# Binder side chains at the surface of UspA

The target is the universal stress protein UspA from Myxococcota.

Target sequence: MKRVLVAVDGSAGASRATHFAARLARSTGASIELVHVYDAPTATYLGLEALTRDDLVQKSAEIGKGSFDAAEAVIEKRVPTTHYVAIGHPAEEIVYRAKDIDADLIVLGSRGLTPVERILLGSVSKRVLQLADRPVTIVPV

Starting minibinder: MKFEDTLRDIMKNPGAFANSENRLSPDQLKNLVPPEGYERISIVAGGRSYQFLVDEDMNAIPIHSRPFDPDDDDQ

A model of the two together, with the target as the first chain:
Amino acid sequence: MKRVLVAVDGSAGASRATHFAARLARSTGASIELVHVYDAPTATYLGLEALTRDDLVQKSAEIGKGSFDAAEAVIEKRVPTTHYVAIGHPAEEIVYRAKDIDADLIVLGSRGLTPVERILLGSVSKRVLQLADRPVTIVPV
Amino acid sequence: MKFEDTLRDIMKNPGAFANSENRLSPDQLKNLVPPEGYERISIVAGGRSYQFLVDEDMNAIPIHSRPFDPDDDDQ
Repeated sequence: MKRVLVAVDGSAGASRATHFAARLARSTGASIELVHVYDAPTATYLGLEALTRDDLVQKSAEIGKGSFDAAEAVIEKRVPTTHYVAIGHPAEEIVYRAKDIDADLIVLGSRGLTPVERILLGSVSKRVLQLADRPVTIVPV
Repeated sequence: MKFEDTLRDIMKNPGAFANSENRLSPDQLKNLVPPEGYERISIVAGGRSYQFLVDEDMNAIPIHSRPFDPDDDDQ
């Protein structure tokens, strides 16, 4: 196992997904890429559509800092970590990035509608599961 | 068995763990409280959904598998 992709948004669910991915990466020697996707309205509000794709990629850690900080705190620099920001439909961009870096695994948090001990999928996670061409791990919240 | 080994087995044989004698019913899965030190992890690969109990050392115990249903919110 060489590369694990983790989708994050700064939430507690993303932090739990990151914690699992970090344990897996430490166990296998894999690296982690943290991905955050801005939808078009949010990207427009933040002025991100003025950036070139190369600038967006090169500045991903800075641009996505609000979504990446909680995950970085969980990783504690114990595994090699990269950052990627995209603009578009979250599930599609997550799957596209996983293909682009040839990720061995996509790791997502579940989004529960209730506090019961069930894994409930949010709309993004459900769509990733429909689109993905590689293994997807769902970590409960 | 380590979680990464279970993942490799699933990728090589999409029917892996389908014949597990420890398969839980839907009600048992809904009511499952993971033992101390374990968490419940789902994997979707090759058109199937798998559930495992995984400990802090990445040891994985299979508890359920079924065909993946994209319309089902319970994975």

All structures and binding effects described here are predicted by computation, not measured in a laboratory.

## The binder's first helix and first strand

The candidate with p.Phe3Lys, p.Arg40Leu and p.His64Asp is predicted to underperform the template, meaning the best design so far, here the starting binder. Binder Phe3 rests against target Phe20 and Leu24, whereas Lys3 finds no stable partner, and the binder shifts position. Leu40 meets target Pro140, and position 64 has no lasting contact before or after. Losing the aromatic ring from a hydrophobic patch is a plausible cause.

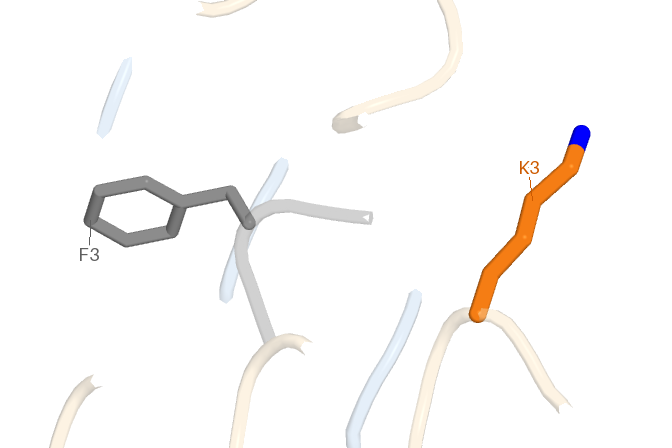
The p.Phe3Lys site, with the old binder overlaid on the new pose, the old side chain gray and the new orange; target residues, blue in close-ups, are too distant to appear. In every panel, a dashed line is a polar contact in that particular model; only those that persist from model to model count as bonds in the text.

The p.Ser42Ala replacement seems to do nothing to predicted binding, so the template stays. Ala42 keeps the backbone hydrogen bond to target Ile138, while its packing moves from Ile138 to Ile119. The serine hydroxyl appears dispensable.

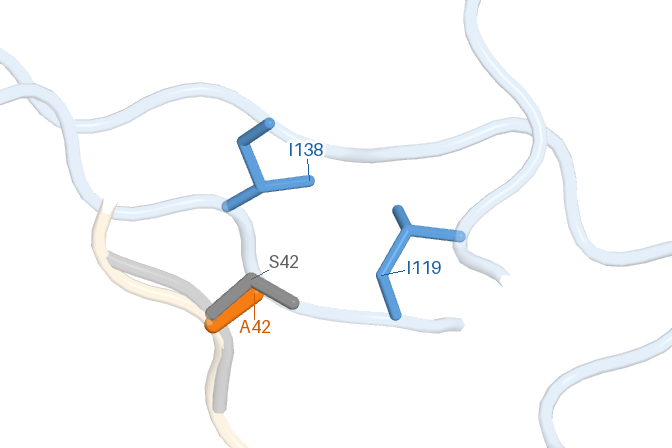
The p.Ser42Ala site with target Ile119 and Ile138.

The sequence containing p.Arg40Leu alone is predicted to bind more tightly and becomes the template. Arg40 only grazes target Glu117, Arg118, Ile119 and Pro140, and Leu40 brushes just Pro140. Elsewhere, binder Pro70 gains packing on target Leu129. Removing a positive charge near Arg118 may help, though these light contacts explain little. The earlier loss now points toward Lys3 or Asp64.

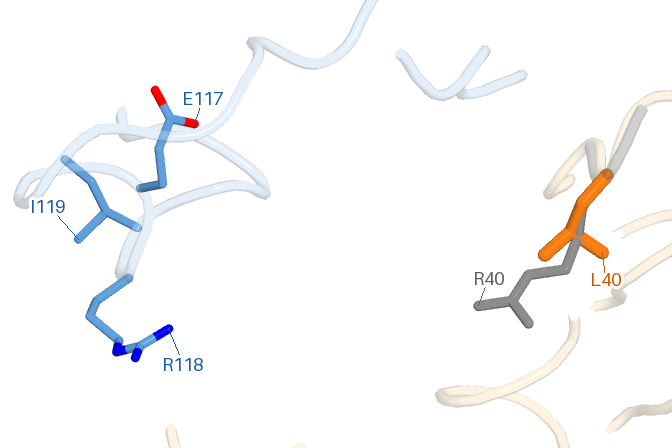
The p.Arg40Leu site with target Glu117, Arg118 and Ile119.

## Around the target's Leu129 and Gln130

Next to the template, the candidate with p.Met11Leu, p.Pro70Tyr and p.Asp73Ser binds worse in the model. Leu11 preserves packing on target Pro135. Tyr70 still lies against target Leu129 and Gln130, trading a hydrogen bond to Gln130 for bonds to Lys126 and Leu129. Uncharged Ser73, however, gives up the aspartate's salt bridge with target Lys126, which may outweigh what tyrosine offers.

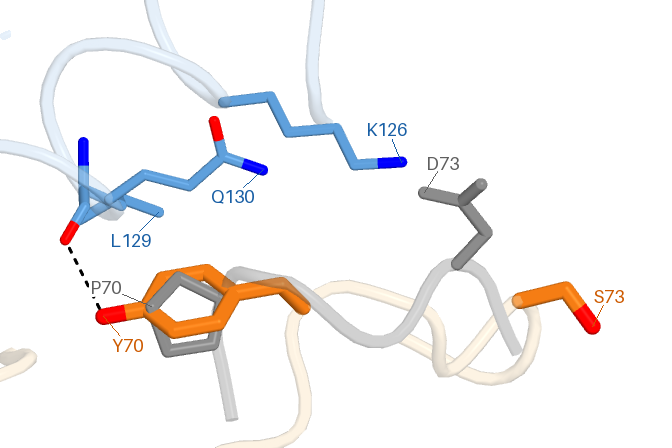
The p.Pro70Tyr and p.Asp73Ser sites with target Lys126, Leu129 and Gln130.

Together, p.Phe3Trp, p.Val44Ala and p.Phe68Tyr probably impair binding severely, and the prediction yields no reliable arrangement of the complex. In the template, binder Val44 and Phe68 both press on target Leu129, and Val44 pairs its backbone with target Val136. Shrinking one, adding a hydroxyl to the other and enlarging Phe3 could disturb both hydrophobic patches, but the effects cannot be separated.

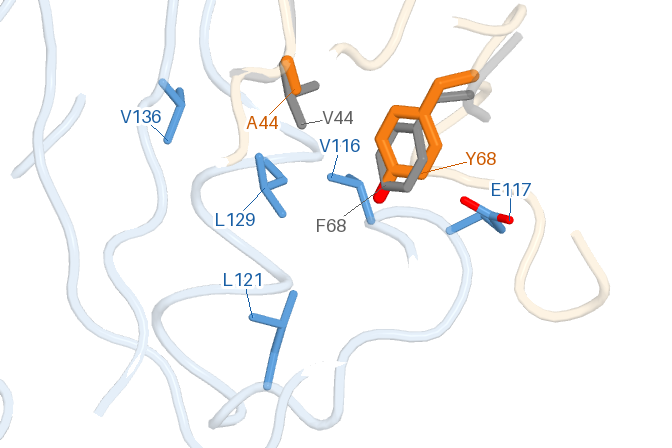
The p.Val44Ala and p.Phe68Tyr sites with target Val116, Glu117, Leu121, Leu129 and Val136.

The set p.Glu39Gln, p.Pro70Glu and p.Asp71Glu is predicted to underperform the template. Position 39 touches the target only lightly in either form. Glu70 loses proline's hold on target Leu129 and Gln130, Glu71 loses a faint contact with Gln130, and the salt bridge from binder Asp73 to target Lys126 disappears. Without the rigid proline, the binder's tail may settle less well.

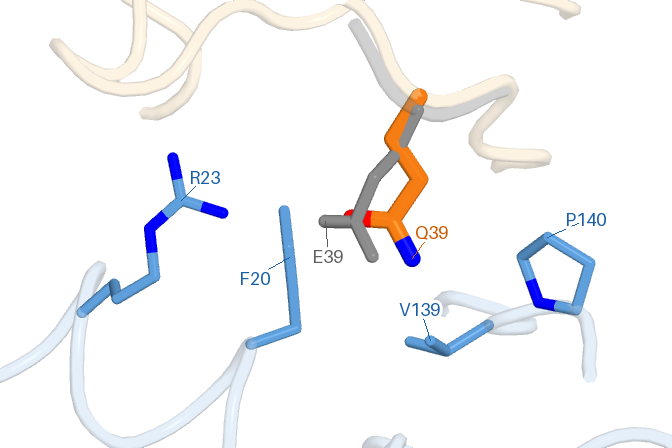
The p.Glu39Gln site with target Phe20, Arg23, Val139 and Pro140.

## The target's Phe20 patch and neighbouring strand

Combining p.Phe3Thr, p.Ile41Val and p.Met58Tyr seems to hurt greatly, leaving the model unable to place the binder with confidence. All three original side chains converge on target Phe20, with Ile41 also reaching Val139 and Met58 reaching Arg23 and Leu24. Two smaller residues and a stiffer, bulkier one plausibly spoil this shared fit.

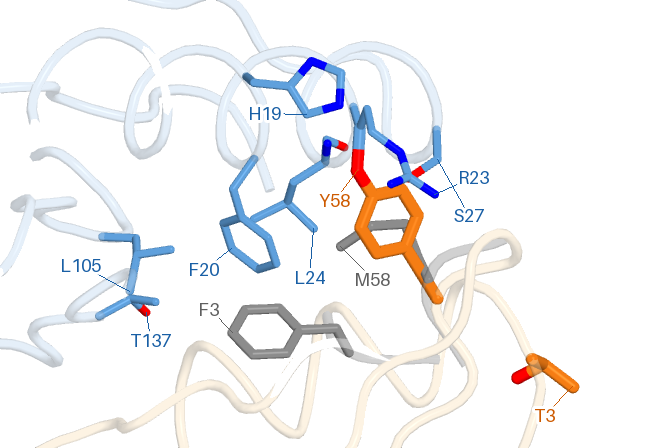
The p.Met58Tyr and p.Phe3Thr sites with target residues including Phe20, Arg23, Leu24 and Ser27.

The sequence containing p.Phe3Trp, p.Ile41Gln and p.Ile43Val is predicted to bind far more loosely. Trp3 keeps target Phe20 and Leu24 and adds Leu105, while Val43 settles against Pro135. But polar Gln41 loses target Val139, and binder Ser42 exchanges its backbone pairing with target Ile138 for other hydrogen bonds. Extra packing apparently cannot compensate for a disturbed strand.

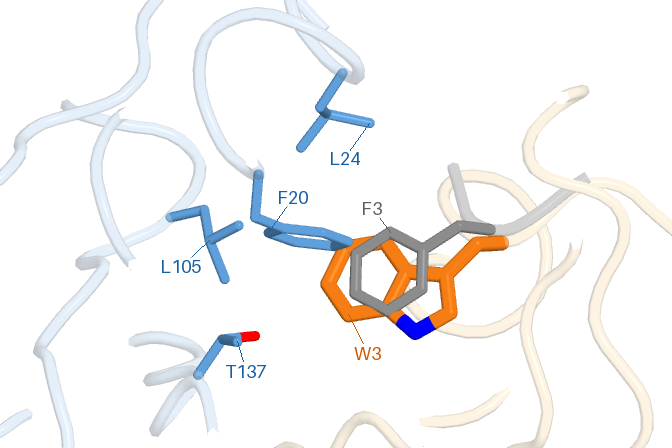
The p.Phe3Trp site with target Phe20, Leu24, Leu105 and Thr137.

Compared with the template, the candidate carrying p.Glu4Thr and p.Ser42Glu is expected to bind worse. Thr4 contacts target Met1 in place of Thr28. Glu42 retains the backbone bond to target Ile138 and leans on Ile119, as alanine does. A charge beside these isoleucines may be costly, although the change at position 4 could also be responsible.

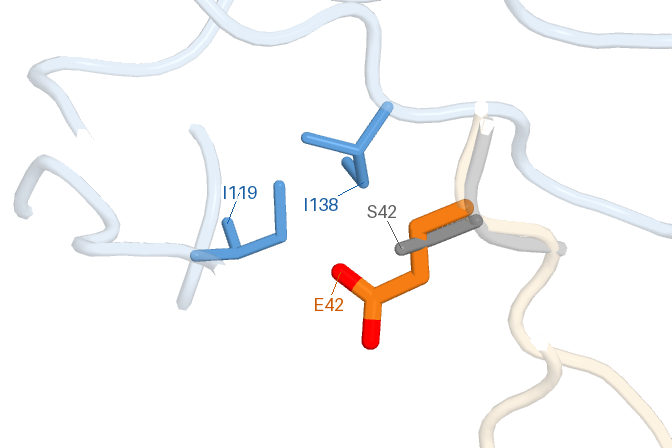
The p.Ser42Glu site with target Ile119 and Ile138.

The replacements p.Glu4Pro, p.Pro34Val and p.Ser42Val probably make no difference to binding, and the template is retained. Pro4 keeps target Thr28 and adds Leu24, while position 34 stays out of contact. Val42 holds the backbone bond to target Ile138 and packs against Ile119, suggesting that small, uncharged residues suit this site.

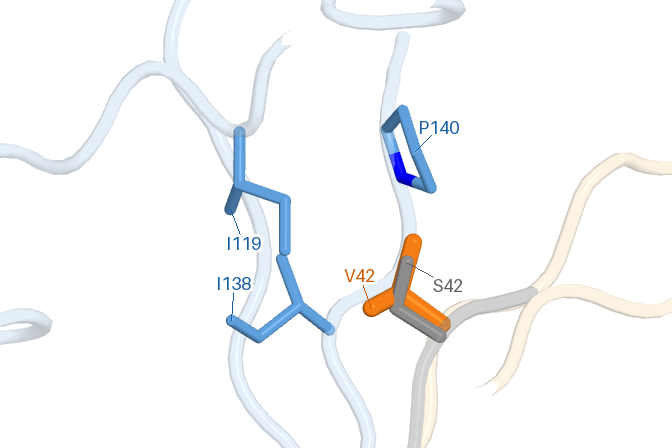
The p.Ser42Val site with target Ile119, Ile138 and Pro140.

The pair p.Phe3Ile and p.Glu56Tyr falls below the template in predicted binding. Ile3 merely skims target Phe20 and Leu24, and binder Val54 also loses Phe20. Position 56 only brushes target Arg23 in either form. Hydrophobicity alone may be insufficient at position 3, where a flat ring seems to fit better.

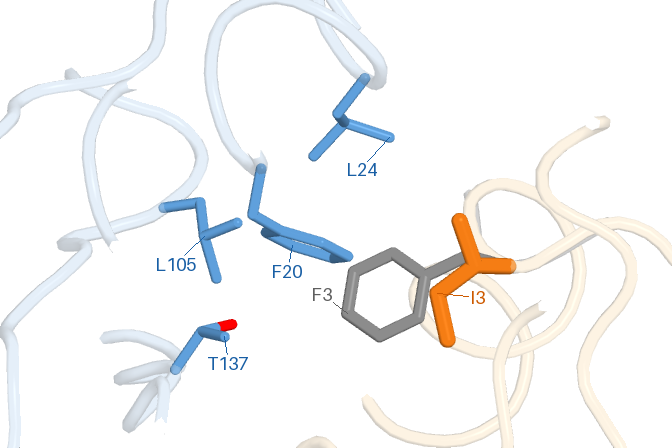
The p.Phe3Ile site with target Phe20, Leu24, Leu105 and Thr137.

Introducing p.Val44Lys, p.Glu56Leu and p.Met58Phe seems to hurt predicted binding badly. Lys44 keeps valine's contacts with target Leu129 and Val136, Leu56 still grazes target Arg23, and Phe58 adds target Ser27 to methionine's partners. Yet binder Ile41 loses target Val139, and binder Val54 loses target Phe20. A charge against Leu129, or a ring crowding its neighbours, could account for the drop.

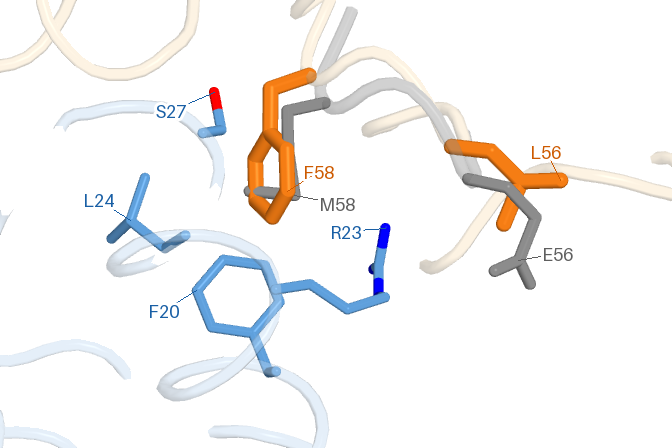
The p.Met58Phe and p.Glu56Leu sites with target Phe20, Arg23, Leu24 and Ser27.

## The binder's loops, outer positions and first helix

The sequence containing p.Asn19Asp and p.Gly46Leu is predicted to bind more tightly and takes over as the template, retaining Leu40. Neither loop position holds a stable target contact before or after, so contacts do not explain the gain. Replacing flexible glycine might steady the binder, but neither replacement is tested alone.

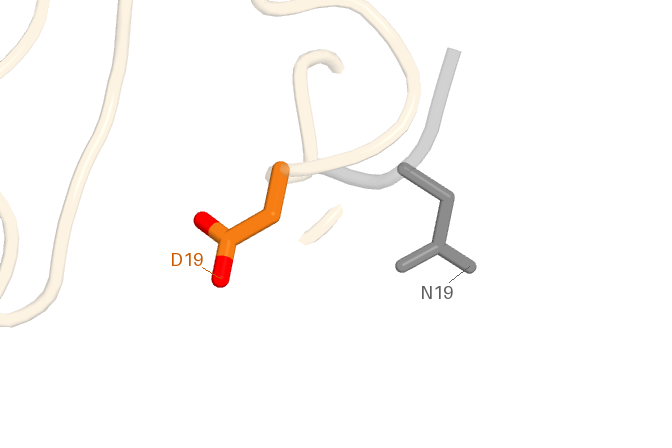
The p.Asn19Asp site, with no target residue near enough to draw.

Beside this template, the candidate with p.Ser49Arg and p.Phe68Arg binds far worse in the model. Position 49 remains without a steady partner, and Arg68 still lies on target Leu129. However, binder Pro70 loses its packing on target Leu129 and Gln130, and the salt bridge to target Lys126 passes from binder Asp73 to Asp74. Arginine may be a poor substitute for a nonpolar ring here, especially near positively charged Lys126.

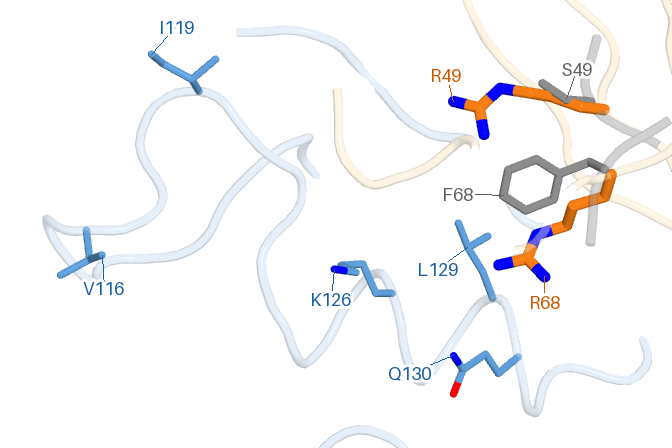
The p.Phe68Arg and p.Ser49Arg sites with target Val116, Ile119, Lys126, Leu129 and Gln130.

The binder replacements p.Thr6Ala, p.Asp9Leu and p.Arg23Glu probably improve binding, and all three enter the template. None of these positions steadily touches the target in either form, so the cause is unclear. Alanine and leucine favor helices more than threonine and aspartate do, and might stabilize the helix carrying binder Phe3.

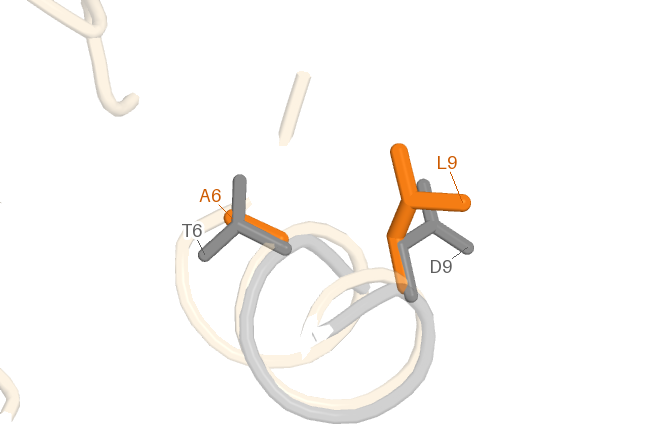
The p.Thr6Ala and p.Asp9Leu sites, with no target residue near enough to draw.

The p.Glu4Gln candidate matches the template in predicted binding and is not carried forward. Gln4 keeps glutamate's packing on target Thr28 and adds a hydrogen bond to target Ser27. That bond may do little more than replace one made with water.

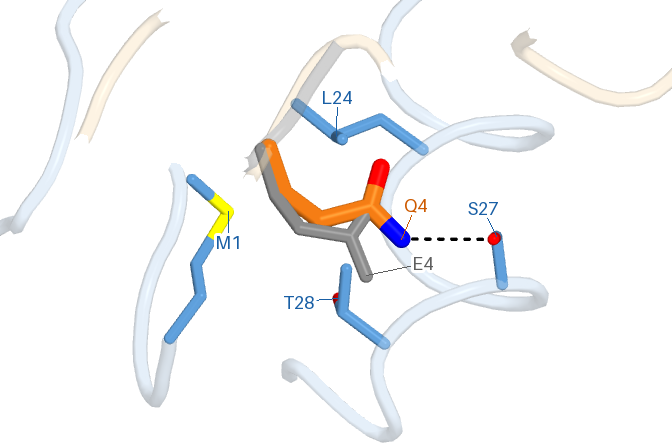
The p.Glu4Gln site with target Met1, Leu24, Ser27 and Thr28.

The combination of p.Phe3Glu and p.Leu29Pro seems to hurt predicted binding severely. Glu3 leaves target Phe20 and Leu24 for Pro135, Pro29 loses a light touch on target Glu117, and binder Arg66 ends up near the like-charged target Arg118. A carboxylate suits the hydrophobic patch poorly, and proline may also distort the binder's second helix.

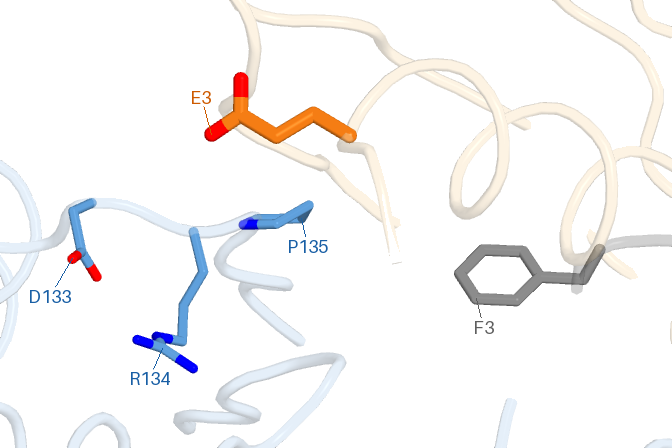
The p.Phe3Glu site, with the old binder overlaid on the new pose, beside target Asp133, Arg134 and Pro135.

## What UspA asks of a binder

The best design overall carries p.Thr6Ala, p.Asp9Leu, p.Asn19Asp, p.Arg23Glu, p.Arg40Leu and p.Gly46Leu. It is predicted to bind far better than the starting binder, with a confidently modelled interface.

Final sequence: MKFEDALRLIMKNPGAFADSENELSPDQLKNLVPPEGYELISIVALGRSYQFLVDEDMNAIPIHSRPFDPDDDDQ

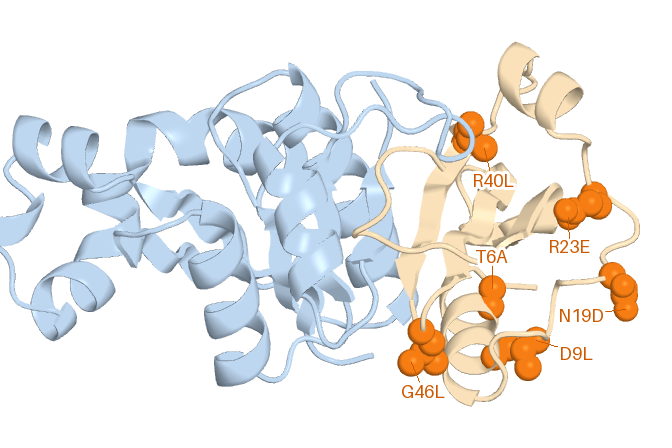
The whole final complex, with the target pale blue, the binder pale orange and side chains that differ from the start as orange spheres.

The predictions favor keeping binder Phe3, Ile41, Val54 and Met58 as a hydrophobic cluster around target Phe20. Every candidate replacing Phe3 fares worse, though each also carries other changes. They favor backbone pairing from binder positions 42 and 44 to target Ile138 and Val136, with a small, uncharged side chain at 42. Target Leu129 appears to suit nonpolar Val44, Phe68 and Pro70, while acidic binder residues Glu39 and Asp73 complement target Arg23 and Lys126.

The modelled gains come from the margins and beyond: leucine in place of arginine at binder position 40, and grouped replacements at positions without steady target contact. The predictions argue against putting charges into either hydrophobic patch, resizing the side chains around target Phe20, or loosening the binder's tail from target Lys126 and Gln130.